# Substitutions in a nanobody directed at a Ruminococcus albus leucine-rich repeat protein

The target is a leucine-rich repeat-containing protein from Ruminococcus albus.

Target sequence: MPSSLRELSAGAFANTSIKEIELPEGMTKIDDFAFAFSYQLEKVTLPDSIEEIDEGAFYSCPKLKEINVPEGLKKIRSNAFVKSGLSDEQKQAFFDKAEEVK

Starting nanobody, numbered sequentially: QVKLEESGGGLVQAGRSLRLSCAASEHTENIWEMGWFRQAPGKERESVAVILRTGGLTSYADSVKGRFTISRDNAKKTLYLQMNSLKPEDTAVYYCAADDFGSDEYDSWGQGTQVTVSS

Folding the sequences together gives this model.
């Protein structure tokens, strides 16, 4: 697998029309605003290799309701899910898992 | 709290252009997100265009893509909406909004400016 798939670049899927995505195993980081304004996004499957979820990574994803908490999560920004469809309980599960919430 | 005041609305023929302005009471580079919203009679308020502080990332409603452009001038503390190729269905009260803190809500709203597009 190309090493370039370890990080999902800043804004890489911003404004996308995809409804569902599974990120490849080995990916470690979801950068700033990677999925921002993805209004059709309903489901994201994260590999357990994800260690870091950055600023606004799922900002304004109002239909996003299905996402797993990666076992390897270490760091997450408190605003990663602002204006998303996730419940407070779902968001808290990520914050509880992470070693660091900024 | 940011205070917002819209201007530039009016009556315009279909196919023509308008530019809306939104004056902010605070430095716009410190505002997490600003946006333009609209509400037509009998309809719910809808998002038209938004712009984030970071990187200038923007998003547009499908109905306005390619016709409307959001921008800001931080030196003038002003948000703009350039509206080209206007259609009668763009008729609405247009509101400026700000989310100062990156929260789930917009915490400041302007009073609105009417745009009426006639055929």
């Amino acid at each position: 697998m190309p090493s370039s798939l370890r990080e999902l670049s800043a804004g890489a899927f911003a404004n996308t029309s995809i409804k569902e995505i599974e990120l490849p195993e080995g990916m470690t980081k979801i950068d700033d605003f990677a999925f921002a304004f993805s209004y059709q996004l309903e489901k994201v499957t994260l590999p357990d290799s994800i260690e870091e979820i950055d600023e606004g990574a799922f900002y304004s994803c109002p239909k996003l309701k299905e996402i797993n908490v990666p076992e390897g999560l270490k760091k997450i920004r408190s605003n990663a899910f602002v204006k998303s469809g996730l419940s407070d309980e779902q968001k808290q599960a990520f914050f509880d898992k992470a070693e660091e919430v900024k | 709290q940011v205070k917002l005041e819209e201007s530039g609305g009016g009556l315009v023929q279909a196919g023509r252009s308008l530019r809306l302005s939104c004056a902010a009471s605070e430095h716009t580079e410190n505002i997490w997100e600003m946006g333009w919203f609209r509400q037509a009679p009998g309809k719910e308020r809808e998002s038209v265009a938004v712009i984030l502080r970071t990187g200038g990332l923007t998003s547009y409603a499908d109905s306005v893509k390619g016709r409307f452009t959001i921008s800001r001038d931080n030196a003038k503390k002003t948000l703009y909406l350039q509206m080209n190729s206007l259609k009668p269905e763009d008729t609405a009260v247009y509101y400026c909004a700000a989310d100062d803190f990156g929260s789930d809500e917009y915490d400041s709203w302007g009073q609105g400016t009417q745009v009426t597009v006639s055929s």

All structures and changes in binding described here are predictions, not measurements.

## 1. L57Q and D99R

Together, L57Q and D99R are predicted to hurt binding severely relative to the starting nanobody, which serves as the template. There, Leu57 in CDR2 rests against target Ala14 and Phe37, and Asp99 in CDR3 forms a salt bridge with target Lys83. The candidate cannot be placed reliably on the target. A polar amide on a hydrophobic patch and a positive charge facing lysine are both plausible causes, but their effects cannot be separated.

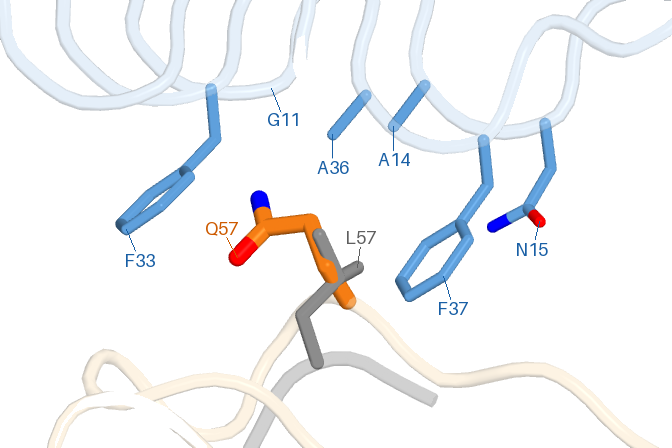
L57Q near target Ala14 and Phe37, with the old side chain gray, the new one orange and target residues blue. These views use one predicted model apiece and draw its polar contacts as dashes; some don't hold up in repeat predictions, and the text doesn't count them.

## 2. D104I

The D104I candidate shows reduced predicted binding. Asp104 in CDR3 hydrogen-bonds to the backbone of target Lys83 and pairs with the charge of target Lys91. Isoleucine can do neither, which may explain why no dependable binding arrangement emerges.

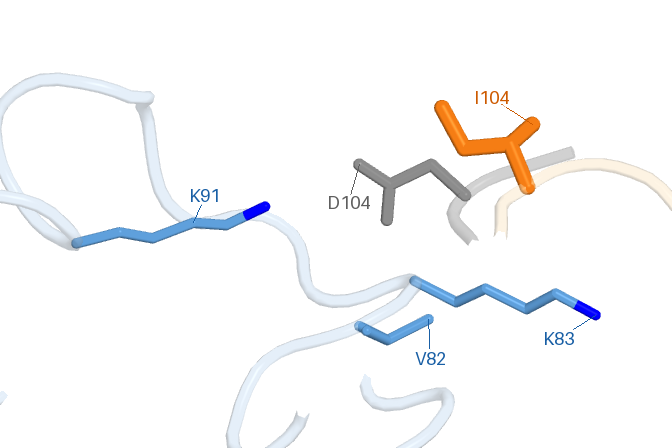
D104I beside target Val82, Lys83 and Lys91.

## 3. L52R

The L52R candidate is expected to bind far less strongly than the template. Leu52 in CDR2 lies against three aromatic target residues, Phe33, Phe37 and Tyr59. With arginine, the nanobody's position becomes uncertain, probably because this surface accommodates a long, charged side chain poorly.

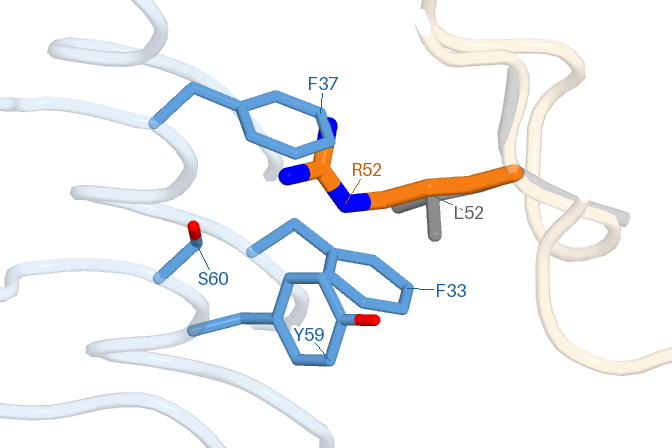
L52R, overlaid on the template's pose, with target Phe33, Phe37 and Tyr59.

## 4. T58I and G102F

When T58I and G102F are modeled, the complex is essentially unaffected, and the template is retained. Residue 58 in CDR2 hydrogen-bonds to target Asn15 through its backbone, whether it is threonine or isoleucine. In CDR3, Gly102 grazes target Val82, and the much larger phenylalanine adds only a glancing contact with target Asn79.

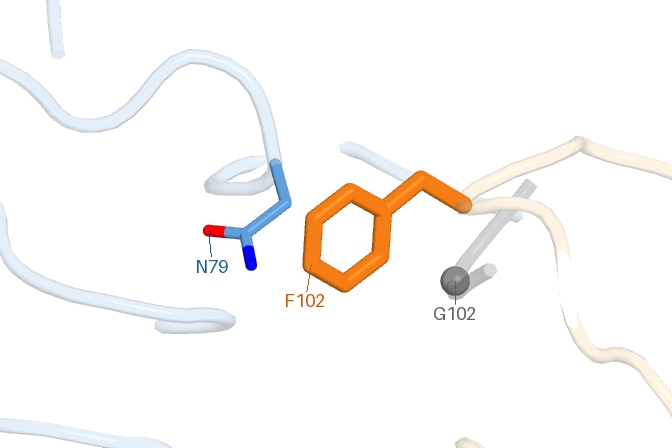
G102F next to target Asn79.

## 5. G55R

The G55R substitution is predicted to help binding, and this candidate becomes the template. Gly55 in CDR2 has no persistent contact with the target, whereas arginine just reaches target Ala10. So light a contact does not by itself explain the gain.

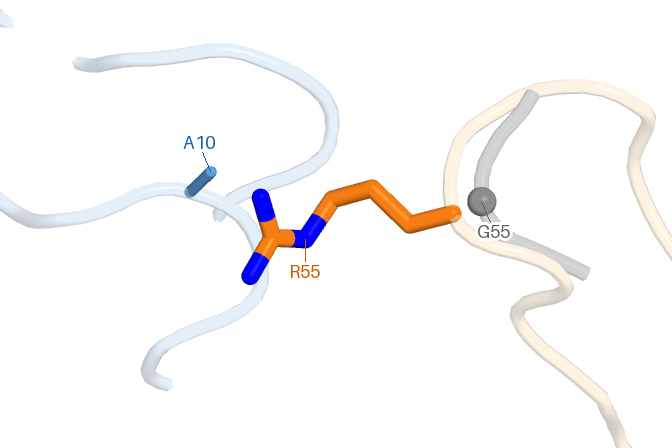
G55R next to target Ala10.

## 6. W32T and R53D

The candidate carrying W32T and R53D shows reduced computed binding. Trp32 in CDR1 lies against target Phe33, Glu55 and Tyr59 and hydrogen-bonds to that tyrosine, while the small threonine holds none of these contacts. Residue 53 in CDR2 makes no lasting contact as either arginine or aspartate. Loss of the indole ring is the likelier cause, although the charge reversal may contribute.

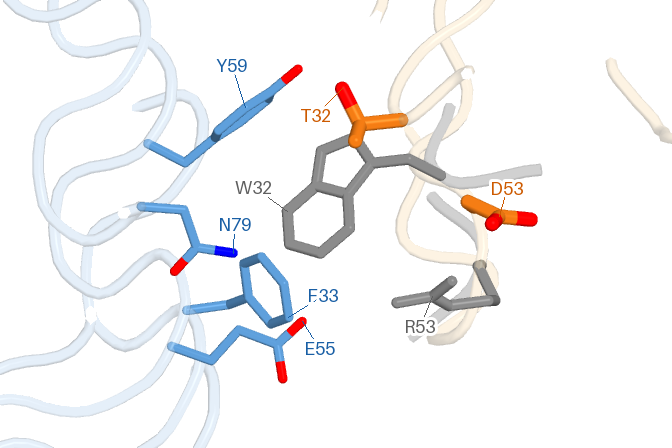
W32T and R53D with target Phe33, Glu55 and Tyr59.

## 7. L57I and D99A

With L57I and D99A, the nanobody is expected to bind less strongly than the template. Isoleucine preserves the contacts that Leu57 makes in this template, with target Phe33 and Phe37. Alanine, however, removes the Asp99 salt bridge to target Lys83, and nanobody Ser103 and Tyr106 also lose hold of that lysine. This suggests that Asp99 helps position CDR3, although its substitution is not tested alone.

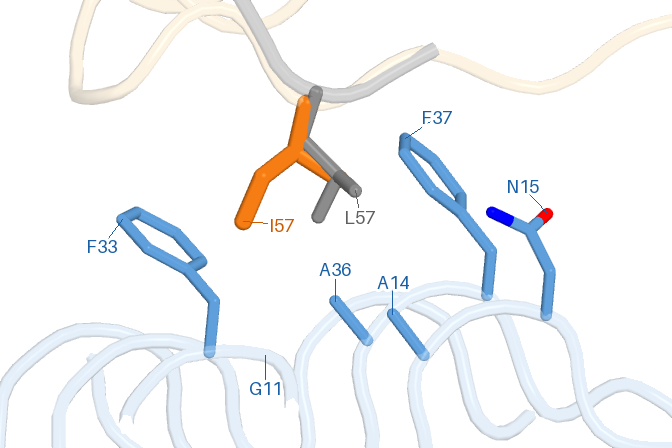
L57I near target Ala14, Phe33 and Phe37.

## 8. L57F and Y106S

When L57F and Y106S are modeled, the complex is greatly destabilized and has no well-defined geometry. In the template, Leu57 meets target Phe33 and Phe37, and Tyr106 in CDR3 leans on target Lys83. Phenylalanine may be too bulky for the first site, serine too small for the second, or both.

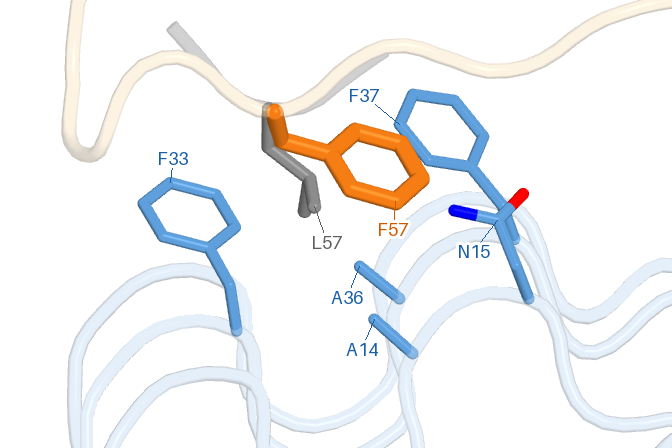
L57F, overlaid on the template's pose, with target Phe33 and Phe37.

## 9. S103E

The S103E substitution is roughly neutral for predicted binding and is not carried forward. Ser103 in CDR3 hydrogen-bonds to target Lys83 through its backbone, and glutamate keeps that bond. Its negative charge finds no salt bridge, despite the nearby lysine.

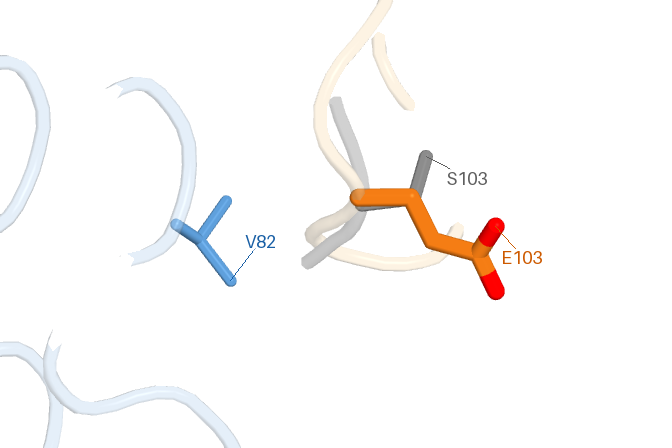
S103E beside target Val82.

## 10. D104S

The D104S candidate shows sharply reduced predicted binding. In this template, Asp104 hydrogen-bonds to the backbone of target Lys83; with serine, the nanobody has no reliable placement. Since a small polar residue and the hydrophobic isoleucine both fall short, the site appears to need the charge or geometry of the carboxylate.

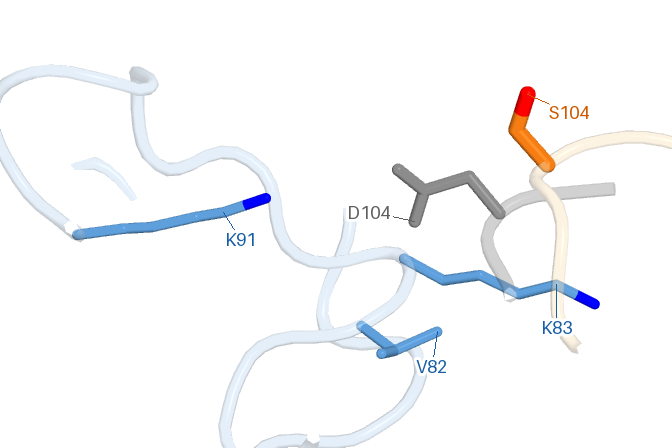
D104S with target Val82, Lys83 and Lys91.

## 11. S103N

The S103N candidate is computed to bind less strongly than the template. Asparagine only brushes target Val82 and Lys83, giving up serine's backbone hydrogen bond to the lysine, and nanobody Tyr106 loses its packing there too. Because glutamate is tolerated, size alone is an unlikely cause; asparagine may instead favor a different loop conformation.

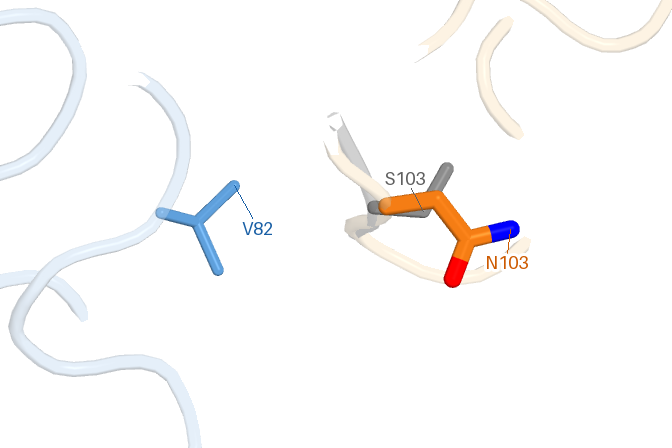
S103N beside target Val82.

## 12. W32K

When W32K is modeled, the complex is destabilized. Lysine forms a salt bridge with target Glu55, but it sits near the like charge of target Arg77 and lacks tryptophan's contacts with target Phe33 and Tyr59. Nanobody Phe101 now meets those two rings, while nanobody Leu57 loses contact with target Phe37. The new interactions apparently do not make up for the indole.

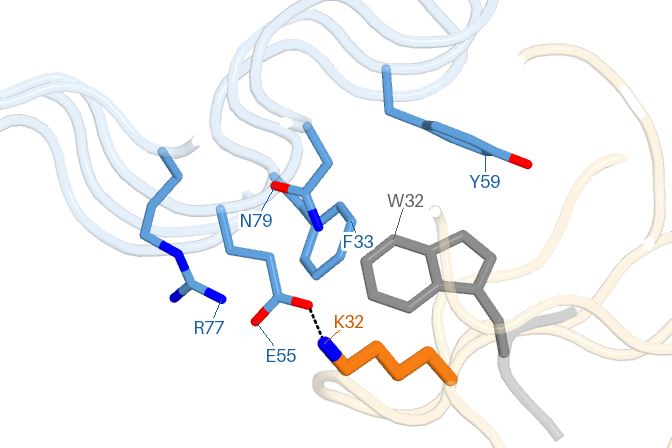
W32K among target Phe33, Glu55, Tyr59 and Arg77.

## 13. T54K and E105T

The T54K and E105T substitutions together help predicted binding, and both enter the template. In CDR2, lysine keeps the contact of Thr54 with target Phe33 and adds a salt bridge to target Glu55. Residue 105 in CDR3 only skims target Lys83, before and after. The salt bridge, gained here with nanobody Trp32 intact, is a plausible explanation, but neither substitution is isolated.

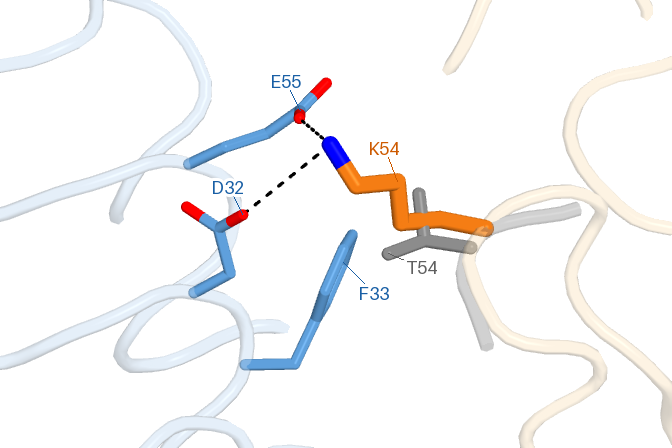
T54K with target Asp32, Phe33 and Glu55.

## 14. K54Y

The K54Y candidate shows improved predicted binding and becomes the template. Tyrosine gives up the salt bridge to target Glu55, remains against target Phe33 and extends its packing to target Asp32. A positive charge is therefore not required at nanobody position 54, where the broad surface of a ring seems to be worth more than the ion pair.

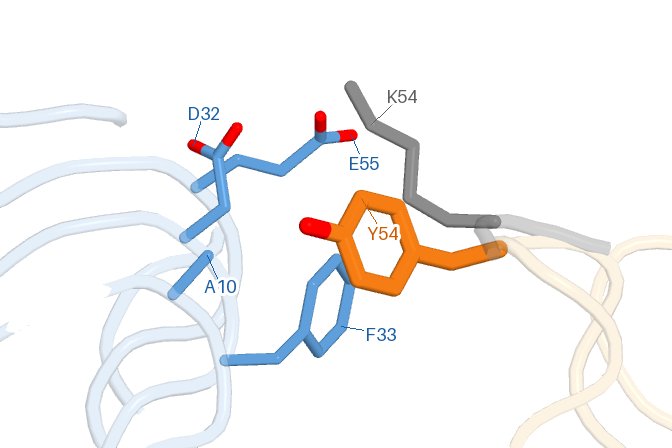
K54Y with target Ala10, Asp32, Phe33 and Glu55.

## 15. T58A and G102L

With T58A and G102L, the nanobody is expected to bind far less strongly than the template. Its Ala58 keeps the backbone hydrogen bond to target Asn15, and its Leu102 lightly touches target Asn79 and Val82, where glycine grazes only the valine. These contacts match those of the neutral T58I and G102F candidate and leave the large loss unexplained.

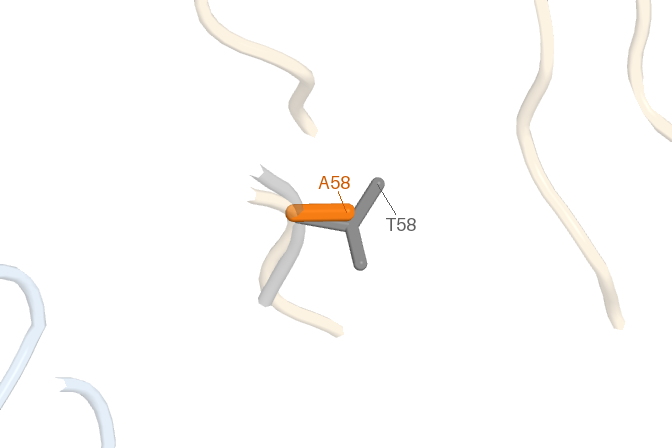
T58A, with no target residue near enough to be drawn.

## 16. G102L and Y106W

When G102L and Y106W are modeled, the complex is strongly destabilized. In place of glycine's faint contact with target Val82, leucine presses against target Phe33, Tyr59 and Asn79, while nanobody Trp32 loses both its packing and its hydrogen bond with Tyr59. Nanobody Trp106 keeps only a trace of tyrosine's contact with target Lys83. Leucine may compete with Trp32, or the larger ring may fit the lysine poorly. Both candidates containing G102L fare badly, but each carries a second substitution.

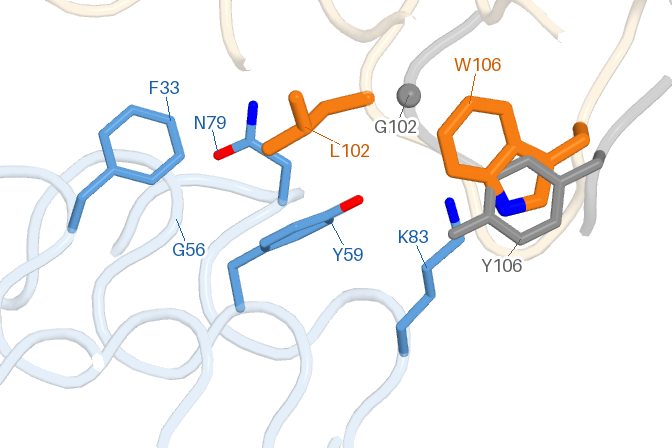
G102L and Y106W with target Phe33, Tyr59, Asn79 and Lys83.

## The resulting design and what the target favors

The best design is candidate 14, which differs from the start by T54Y, G55R and E105T. Its predicted binding is far better than that of the starting nanobody, and its interface is modeled with moderate confidence.

Final nanobody: QVKLEESGGGLVQAGRSLRLSCAASEHTENIWEMGWFRQAPGKERESVAVILRYRGLTSYADSVKGRFTISRDNAKKTLYLQMNSLKPEDTAVYYCAADDFGSDTYDSWGQGTQVTVSS

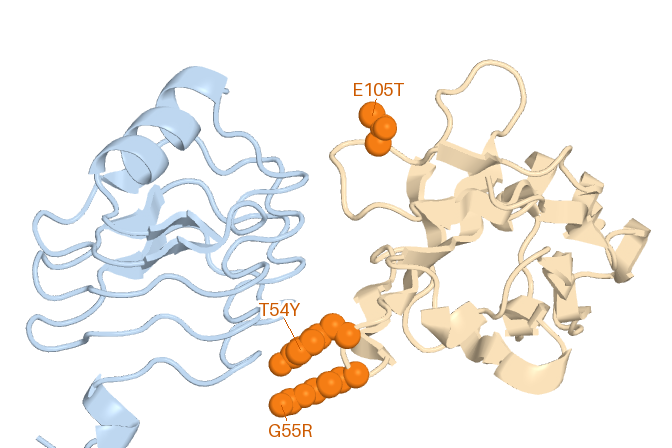
The final complex, with the target pale blue, the nanobody pale orange and the side chains from T54Y, G55R and E105T as orange spheres.

The predictions favor a binder that covers target Phe33, Phe37 and Tyr59 with aromatic and aliphatic side chains. The nanobody does this with Trp32, Val50, Leu52 and Leu57, together with Tyr54, the best of the residues tried at its position. Polar contacts border this patch: nanobody Glu33 bonds to target Tyr59 and Lys83, nanobody Ser59 to target Asn15 and Tyr39, and the backbone of nanobody Thr58 to target Asn15. Arginine is preferred to glycine at nanobody position 55, for reasons that remain unclear.

Around target Lys83 and Lys91, the predictions favor a CDR3 that keeps the carboxylates of Asp99 and Asp104, the ring of Tyr106 and the backbone hydrogen bond at position 103, which serine and glutamate both support. In the nanobody, they disfavor arginine at 52, asparagine at 103 and the replacements tried for Trp32 and Asp104. On the weaker evidence of paired substitutions, they also argue against leucine at 102 and against disturbing Leu57, Asp99 or Tyr106.